# Side-chain choices in a minibinder for an AlpA family regulator

A tryptophan, with its broad aromatic ring, stands out in a mostly helical site on the target, an AlpA family phage regulatory protein from Xanthomonadaceae. The structures and outcomes described here all come from computation, and none has been checked by experiment.

Target sequence: MGAAEHSTFWLLYGQYGATMTVEKFRDEFLPKITMKTLHNWIARGDAPRPLNGILDTRDVADWWDTLRRSNA

Starting minibinder, 82 residues: PDLKELFKRDRRVFLKEFEKVVAKGEISLEELLSLSISVNIELGVSKREARARAAGFREAAESGVSVADLANIMIRFTRNSL

A model of the two together, with the target as the first chain:
Amino acid sequence: MGAAEHSTFWLLYGQYGATMTVEKFRDEFLPKITMKTLHNWIARGDAPRPLNGILDTRDVADWWDTLRRSNA
Amino acid sequence: PDLKELFKRDRRVFLKEFEKVVAKGEISLEELLSLSISVNIELGVSKREARARAAGFREAAESGVSVADLANIMIRFTRNSL
């Protein structure tokens, strides 16, 4: 996928809507880690921070783009 | 057109046929968006939200995401939902 950063949001919004649960996020983006590991990542700022177990899709898109830059 | 009915009847058959159509390049953006709306409604998403999601996919396509890439994300999501 060669989309620009702003298109990442639109792509994820199209698939998931405005929000997703932390469980859905793990299942879709980080399927090889446990929920316990993901919670530890969130606590140290390495994954998008939820509000009441719900992630804003914009925050997920920003996190994904940041991750891709760090690994490029 | 059969993809909407297949999703209602048998999601495993839907996936196989959808993957074939996408691999052949035989789905237009408009067909994909219409399919996305129908699939979301069948999954219990409101009509308003299903249309909003389709508008998001349209914005992604206008920003350069190919129809094939959009479709492959839908395939991955549907597979993970089984």
């Amino acid at each position: 996928m060669g989309a620009a950063e702003h298109s990442t949001f639109w792509l994820l919004y199209g698939q998931y809507g405005a929000t997703m649960t932390v469980e859905k996020f793990r299942d879709e983006f980080l399927p090889k880690i446990t929920m316990k590991t993901l919670h530890n990542w969130i606590a140290r700022g390495d994954a998008p921070r939820p509000l009441n177990g719900i992630l804003d899709t914009r925050d997920v898109a920003d996190w994904w783009d940041t991750l891709r830059r760090s690994n490029a | 057109p059969d993809l909407k009915e297949l999703f209602k009847r048998d999601r495993r058959v839907f996936l196989k046929e959808f993957e074939k159509v996408v691999a052949k390049g035989e789905i237009s953006l408009e067909e994909l968006l219409s399919l996305s709306i129908s699939v979301n409604i069948e999954l219990g998403v409101s009509k308003r939200e299903a249309r909003a999601r389709a508008a998001g996919f349209r914005e992604a396509a206008e920003s350069g995401v190919s129809v094939a890439d959009l479709a492959n994300i839908m395939i991955r999501f549907t597979r993970n939902s089984l």

Each variant makes one substitution in the binder and is compared with the template, the best design up to that point.

## D69E

What happens when aspartate 69, in binder helix 5, lengthens to glutamate?

Result: Predicted binding is improved, and D69E enters the template. The starting design cannot be placed reliably on the target, whereas in the variant E69 grazes target L11 and R68. The longer acid may reach closer to the positive arginine, though such light contact leaves the cause uncertain.

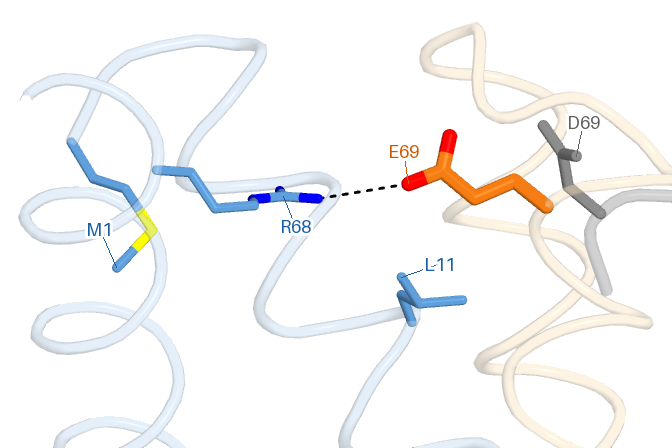
D69E near target M1, L11 and R68, with the old side chain gray, the new one orange and target residues blue. Here and below, any dashes link polar atoms that lie close in one sampled model; the description keeps to bonds found in a majority of the models.

## R76P

How does proline fare in place of arginine 76 in helix 5?

Result: Predicted affinity decreases sharply. R76 donates a hydrogen bond to the backbone of target E28, and the variant has no dependable binding mode. Proline cannot supply that bond and probably distorts the helix as well.

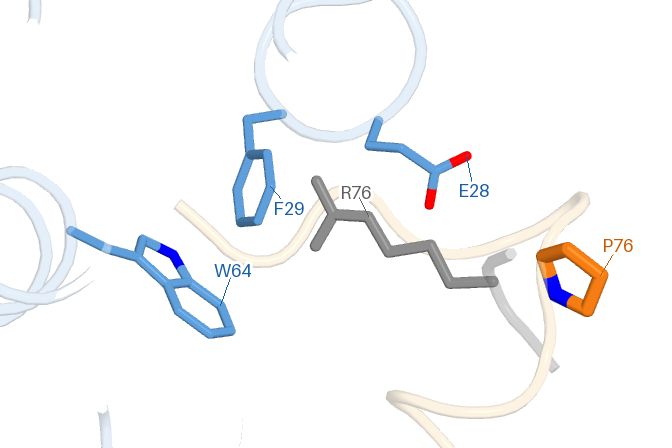
R76P laid onto the template's pose, with target E28, F29 and W64.

## F57T

What follows from exchanging phenylalanine 57, in helix 4, for threonine?

Result: The variant is a much poorer predicted binder. The F57 ring rests against target L11, G14 and Q15; with threonine, the binder's placement becomes uncertain. A target glycine leaves room for a ring to lie close to the helix, a space that threonine probably cannot fill.

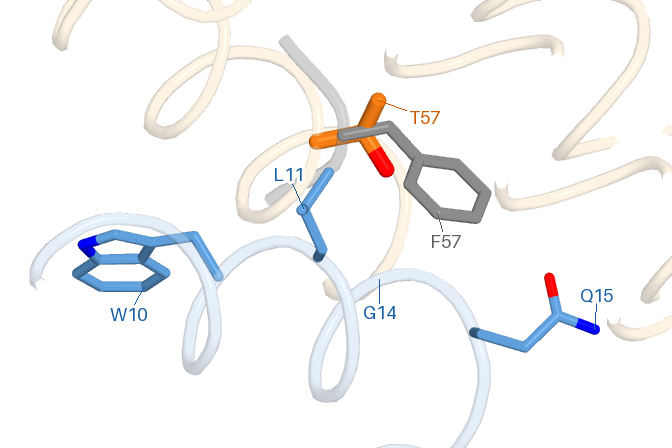
F57T with target W10, L11, G14 and Q15.

## V65L

Does it matter whether binder loop position 65 holds valine or leucine?

Result: Predicted binding is essentially unchanged, so the template keeps valine. V65 only brushes target S7 and L11, while the longer leucine sits snugly against both. The closer contact brings no evident gain.

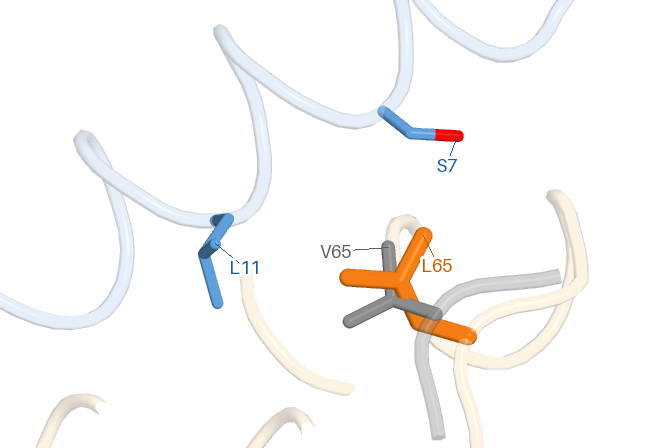
V65L beside target S7 and L11.

## R76L

What does leucine do in place of arginine 76?

Result: The calculation strongly disfavors it. The hydrogen bond to the backbone of target E28 is no longer possible, and no reliable complex emerges. Because leucine suits helices, the loss of arginine's side chain is a likely problem shared with R76P.

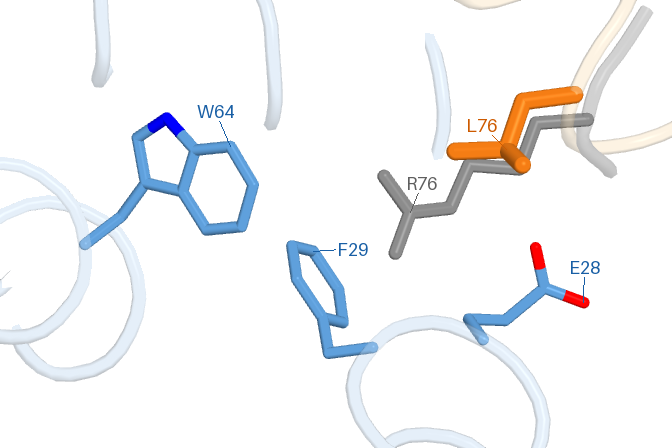
R76L with target E28, F29 and W64.

## A60Y

How does the design respond when alanine 60, in helix 4, becomes tyrosine?

Result: Predicted binding is reduced. The A60 methyl group nestles against target W10 and L11, but the tyrosine variant has no well-defined position on the target. A phenol ring is probably too large for this close approach.

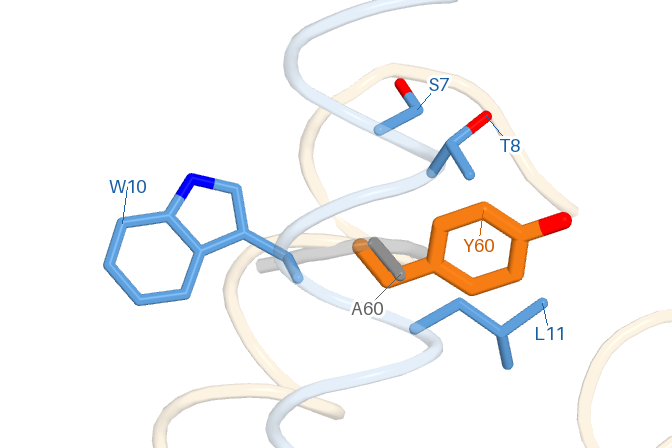
A60Y with target S7, T8, W10 and L11.

## G56R

What if glycine 56, also in helix 4, gives way to arginine?

Result: Predicted affinity decreases greatly. G56 lies just within reach of target W10 and Y13, and with arginine the model cannot settle on an arrangement. A long, charged side chain may hold the two helices apart.

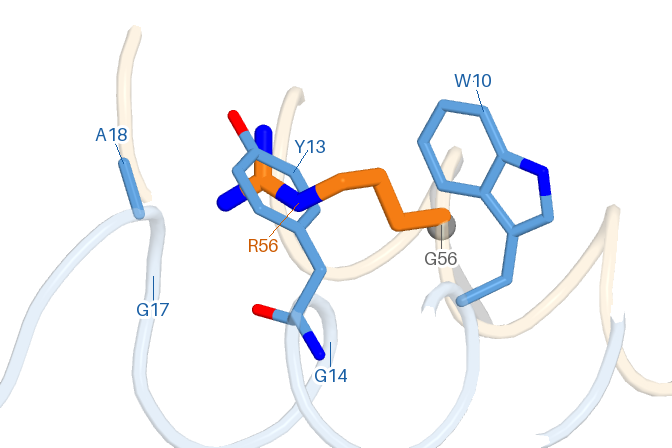
G56R laid onto the template's pose, with target W10, Y13, G14, G17 and A18.

## G56I

How does nonpolar isoleucine compare with glycine 56?

Result: It gives a far poorer predicted binder. Glycine's light contact with target W10 and Y13 is replaced by an uncertain binding mode. Isoleucine carries no charge, which suggests that bulk is the difficulty it shares with arginine.

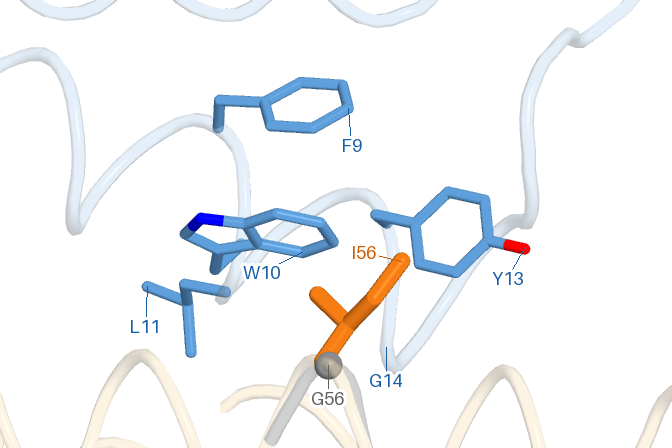
G56I laid onto the template's pose, with target F9, W10, L11, Y13 and G14.

## R53T

What is the effect of replacing arginine 53, in helix 4, with threonine?

Result: Predicted binding is greatly reduced. R53 lies across target G14 and G17, whereas the variant cannot be positioned with confidence. Arginine's long side chain can cover the backbone that glycines leave exposed, and threonine probably lacks the reach.

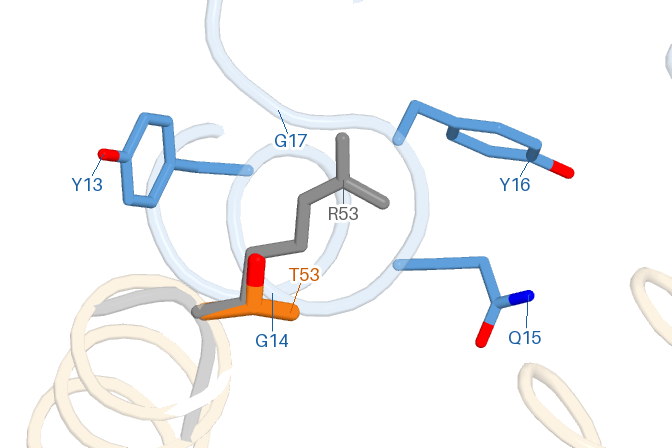
R53T laid onto the template's pose, with target Y13 through G17.

## G56A

What happens when glycine 56 gains a methyl group to become alanine?

Result: The substitution is disfavored by the calculation, though less severely than arginine or isoleucine. G56 skims target W10 and Y13, and the alanine variant lacks a reliable placement. Alanine usually stabilizes a helix relative to glycine, so the outcome suggests very little clearance here.

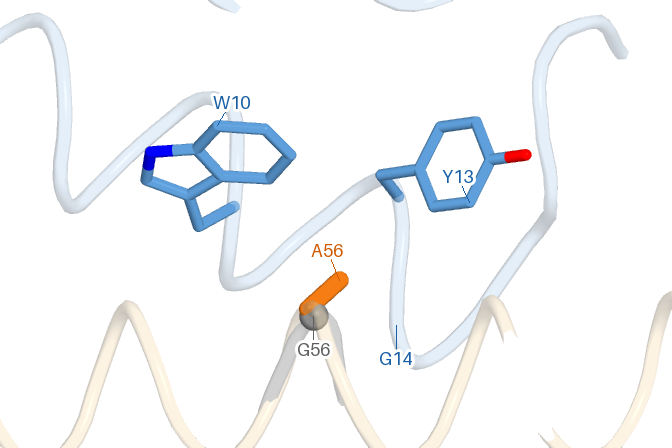
G56A with target W10, Y13 and G14.

## A52K

How does lysine fare in place of alanine 52 in helix 4?

Result: Predicted affinity decreases. A52 makes only glancing contact with target Y13, and with lysine the complex becomes uncertain. Added length or charge could be responsible, but the contacts do not say which.

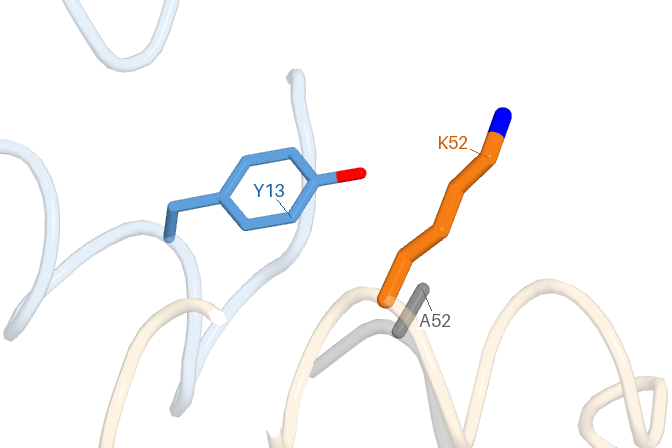
A52K beside target Y13.

## R53P

What does proline do in place of arginine 53?

Result: The variant is a much poorer predicted binder. It gives up the side chain that covers target G14 and G17, and no trustworthy arrangement is found. Like threonine, proline is probably too short, and it may also bend helix 4.

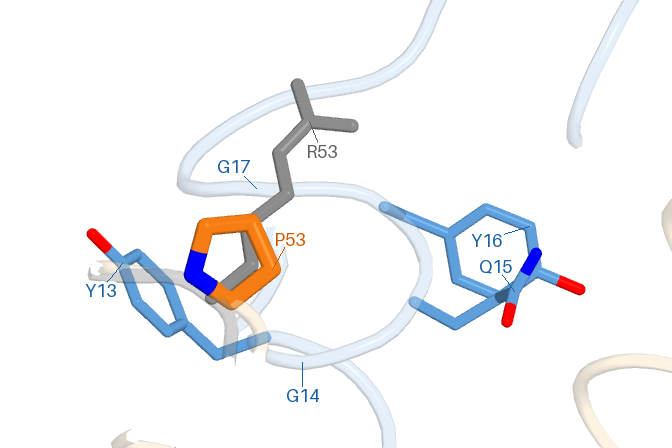
R53P laid onto the template's pose, with target Y13 through G17.

## L70I

Does it matter whether position 70, in helix 5, holds leucine or isoleucine?

Result: Predicted affinity increases greatly with isoleucine, and L70I joins D69E in the template. L70 scarcely reaches target L11, whereas I70 fits against it. The two side chains are isomers, so moving the branch nearer the backbone probably improves the shape of this hydrophobic contact.

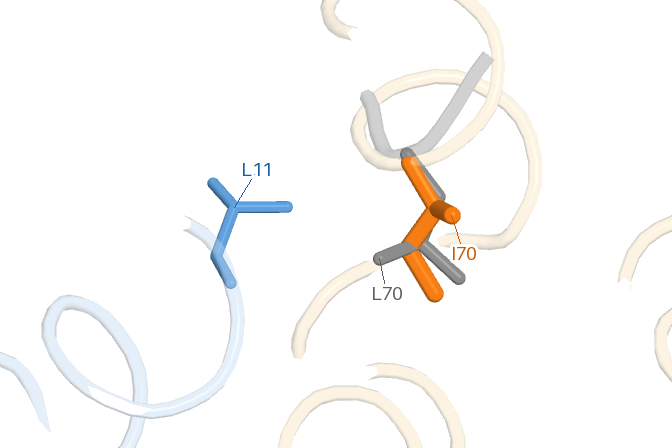
L70I beside target L11.

## G56F

What if glycine 56 becomes aromatic phenylalanine?

Result: Predicted binding is sharply reduced. Where glycine only grazes target W10 and Y13, F56 presses against both and against target F9. Elsewhere, binder R53 loses contact with target G17, and binder S63 shifts from target S7 to W10. The ring appears to gain its contacts by displacing the surrounding interface.

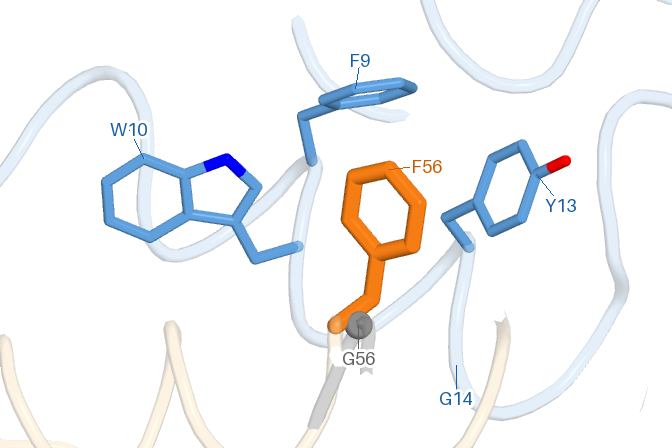
G56F with target F9, W10, Y13 and G14.

## F57Y

What follows from adding a hydroxyl to phenylalanine 57, making tyrosine?

Result: The calculation strongly disfavors this variant. Y57 keeps phenylalanine's contacts with target L11, G14 and Q15, and adds hydrogen bonds to the backbone and side chain of Q15. These contacts do not explain the loss, although burying a hydroxyl may cost more than its bonds repay.

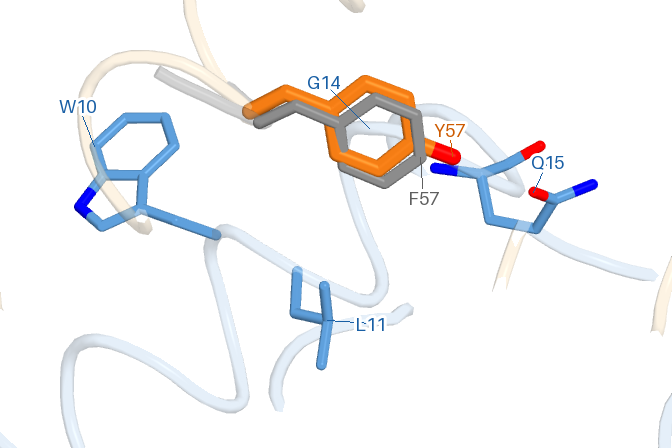
F57Y with target W10, L11, G14 and Q15.

## F77S

How does the design respond when phenylalanine 77, in helix 5, becomes serine?

Result: The variant is a better predicted binder, and F77S is carried into the template. F77 leans on target Q15 and K24; S77 stays against Q15 and hydrogen-bonds to it and to target E28. Binder I73 loses its contact with target W64, but a small hydroxyl side chain seems to suit this polar patch well enough to compensate.

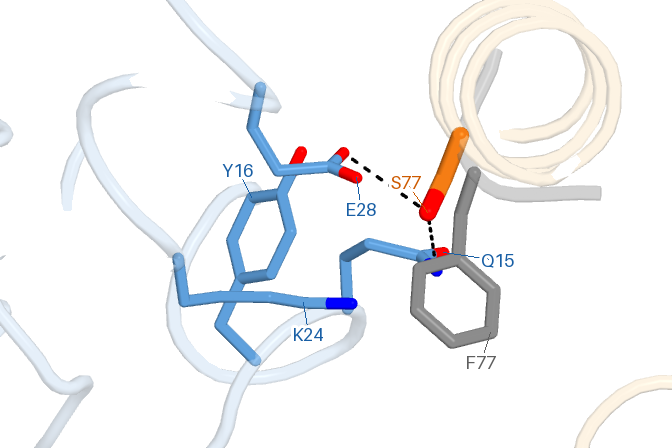
F77S with target Q15, Y16, K24 and E28.

## R53V

How does valine compare with arginine 53?

Result: Predicted affinity decreases steeply, and the template keeps arginine. R53 spans target G14 and G17, while the valine variant has no dependable placement. As with threonine and proline, a short side chain probably leaves this surface uncovered.

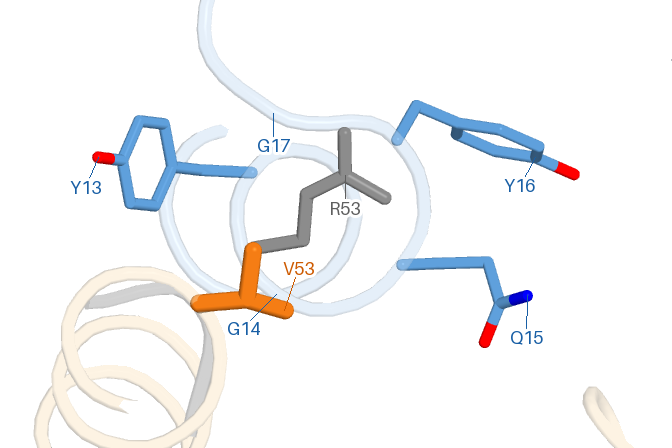
R53V laid onto the template's pose, with target Y13 through G17.

## D69E/L70I/F77S

The best design of the series carries D69E/L70I/F77S, all in helix 5. It is a far better predicted binder than the start, and its interface is modelled with confidence.

Final sequence: PDLKELFKRDRRVFLKEFEKVVAKGEISLEELLSLSISVNIELGVSKREARARAAGFREAAESGVSVAEIANIMIRSTRNSL

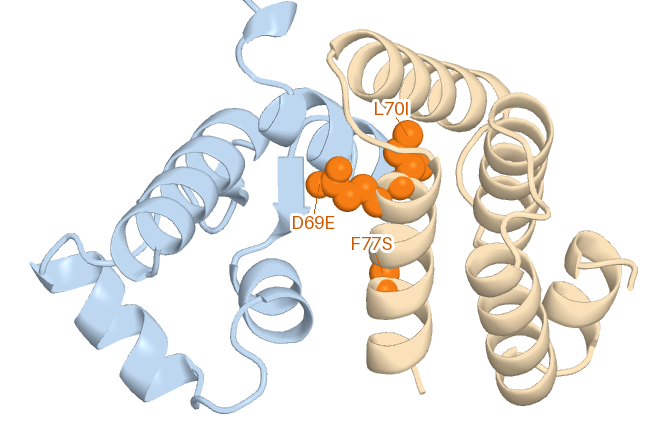
The final complex, with the target pale blue, the binder pale orange and the D69E/L70I/F77S side chains as orange spheres.

## What does this target want from a binder?

The predictions favor a close nonpolar fit around target L11, supplied by binder F57, A60, I70 and I73. Shape matters here, with isoleucine preferred to leucine at 70 and phenylalanine to tyrosine or threonine at 57. Along binder helix 4, the long R53 covers target G14 and G17, while E59 and A60 meet target W10. Binder S63 and V65 rest against target S7.

On the polar side, the predictions favor hydrogen-bonding side chains: arginine at 76, which bonds to the backbone of target E28 and lies against F29, and serine at 77, which bonds to target Q15 and E28. Glutamate is preferred to aspartate at binder position 69.

They disfavor shortening binder R53, replacing R76 with leucine or proline, and enlarging the small residues A52, G56 and A60. Extra contacts alone are a poor guide, since V65L, G56F and F57Y all add some without improving predicted binding.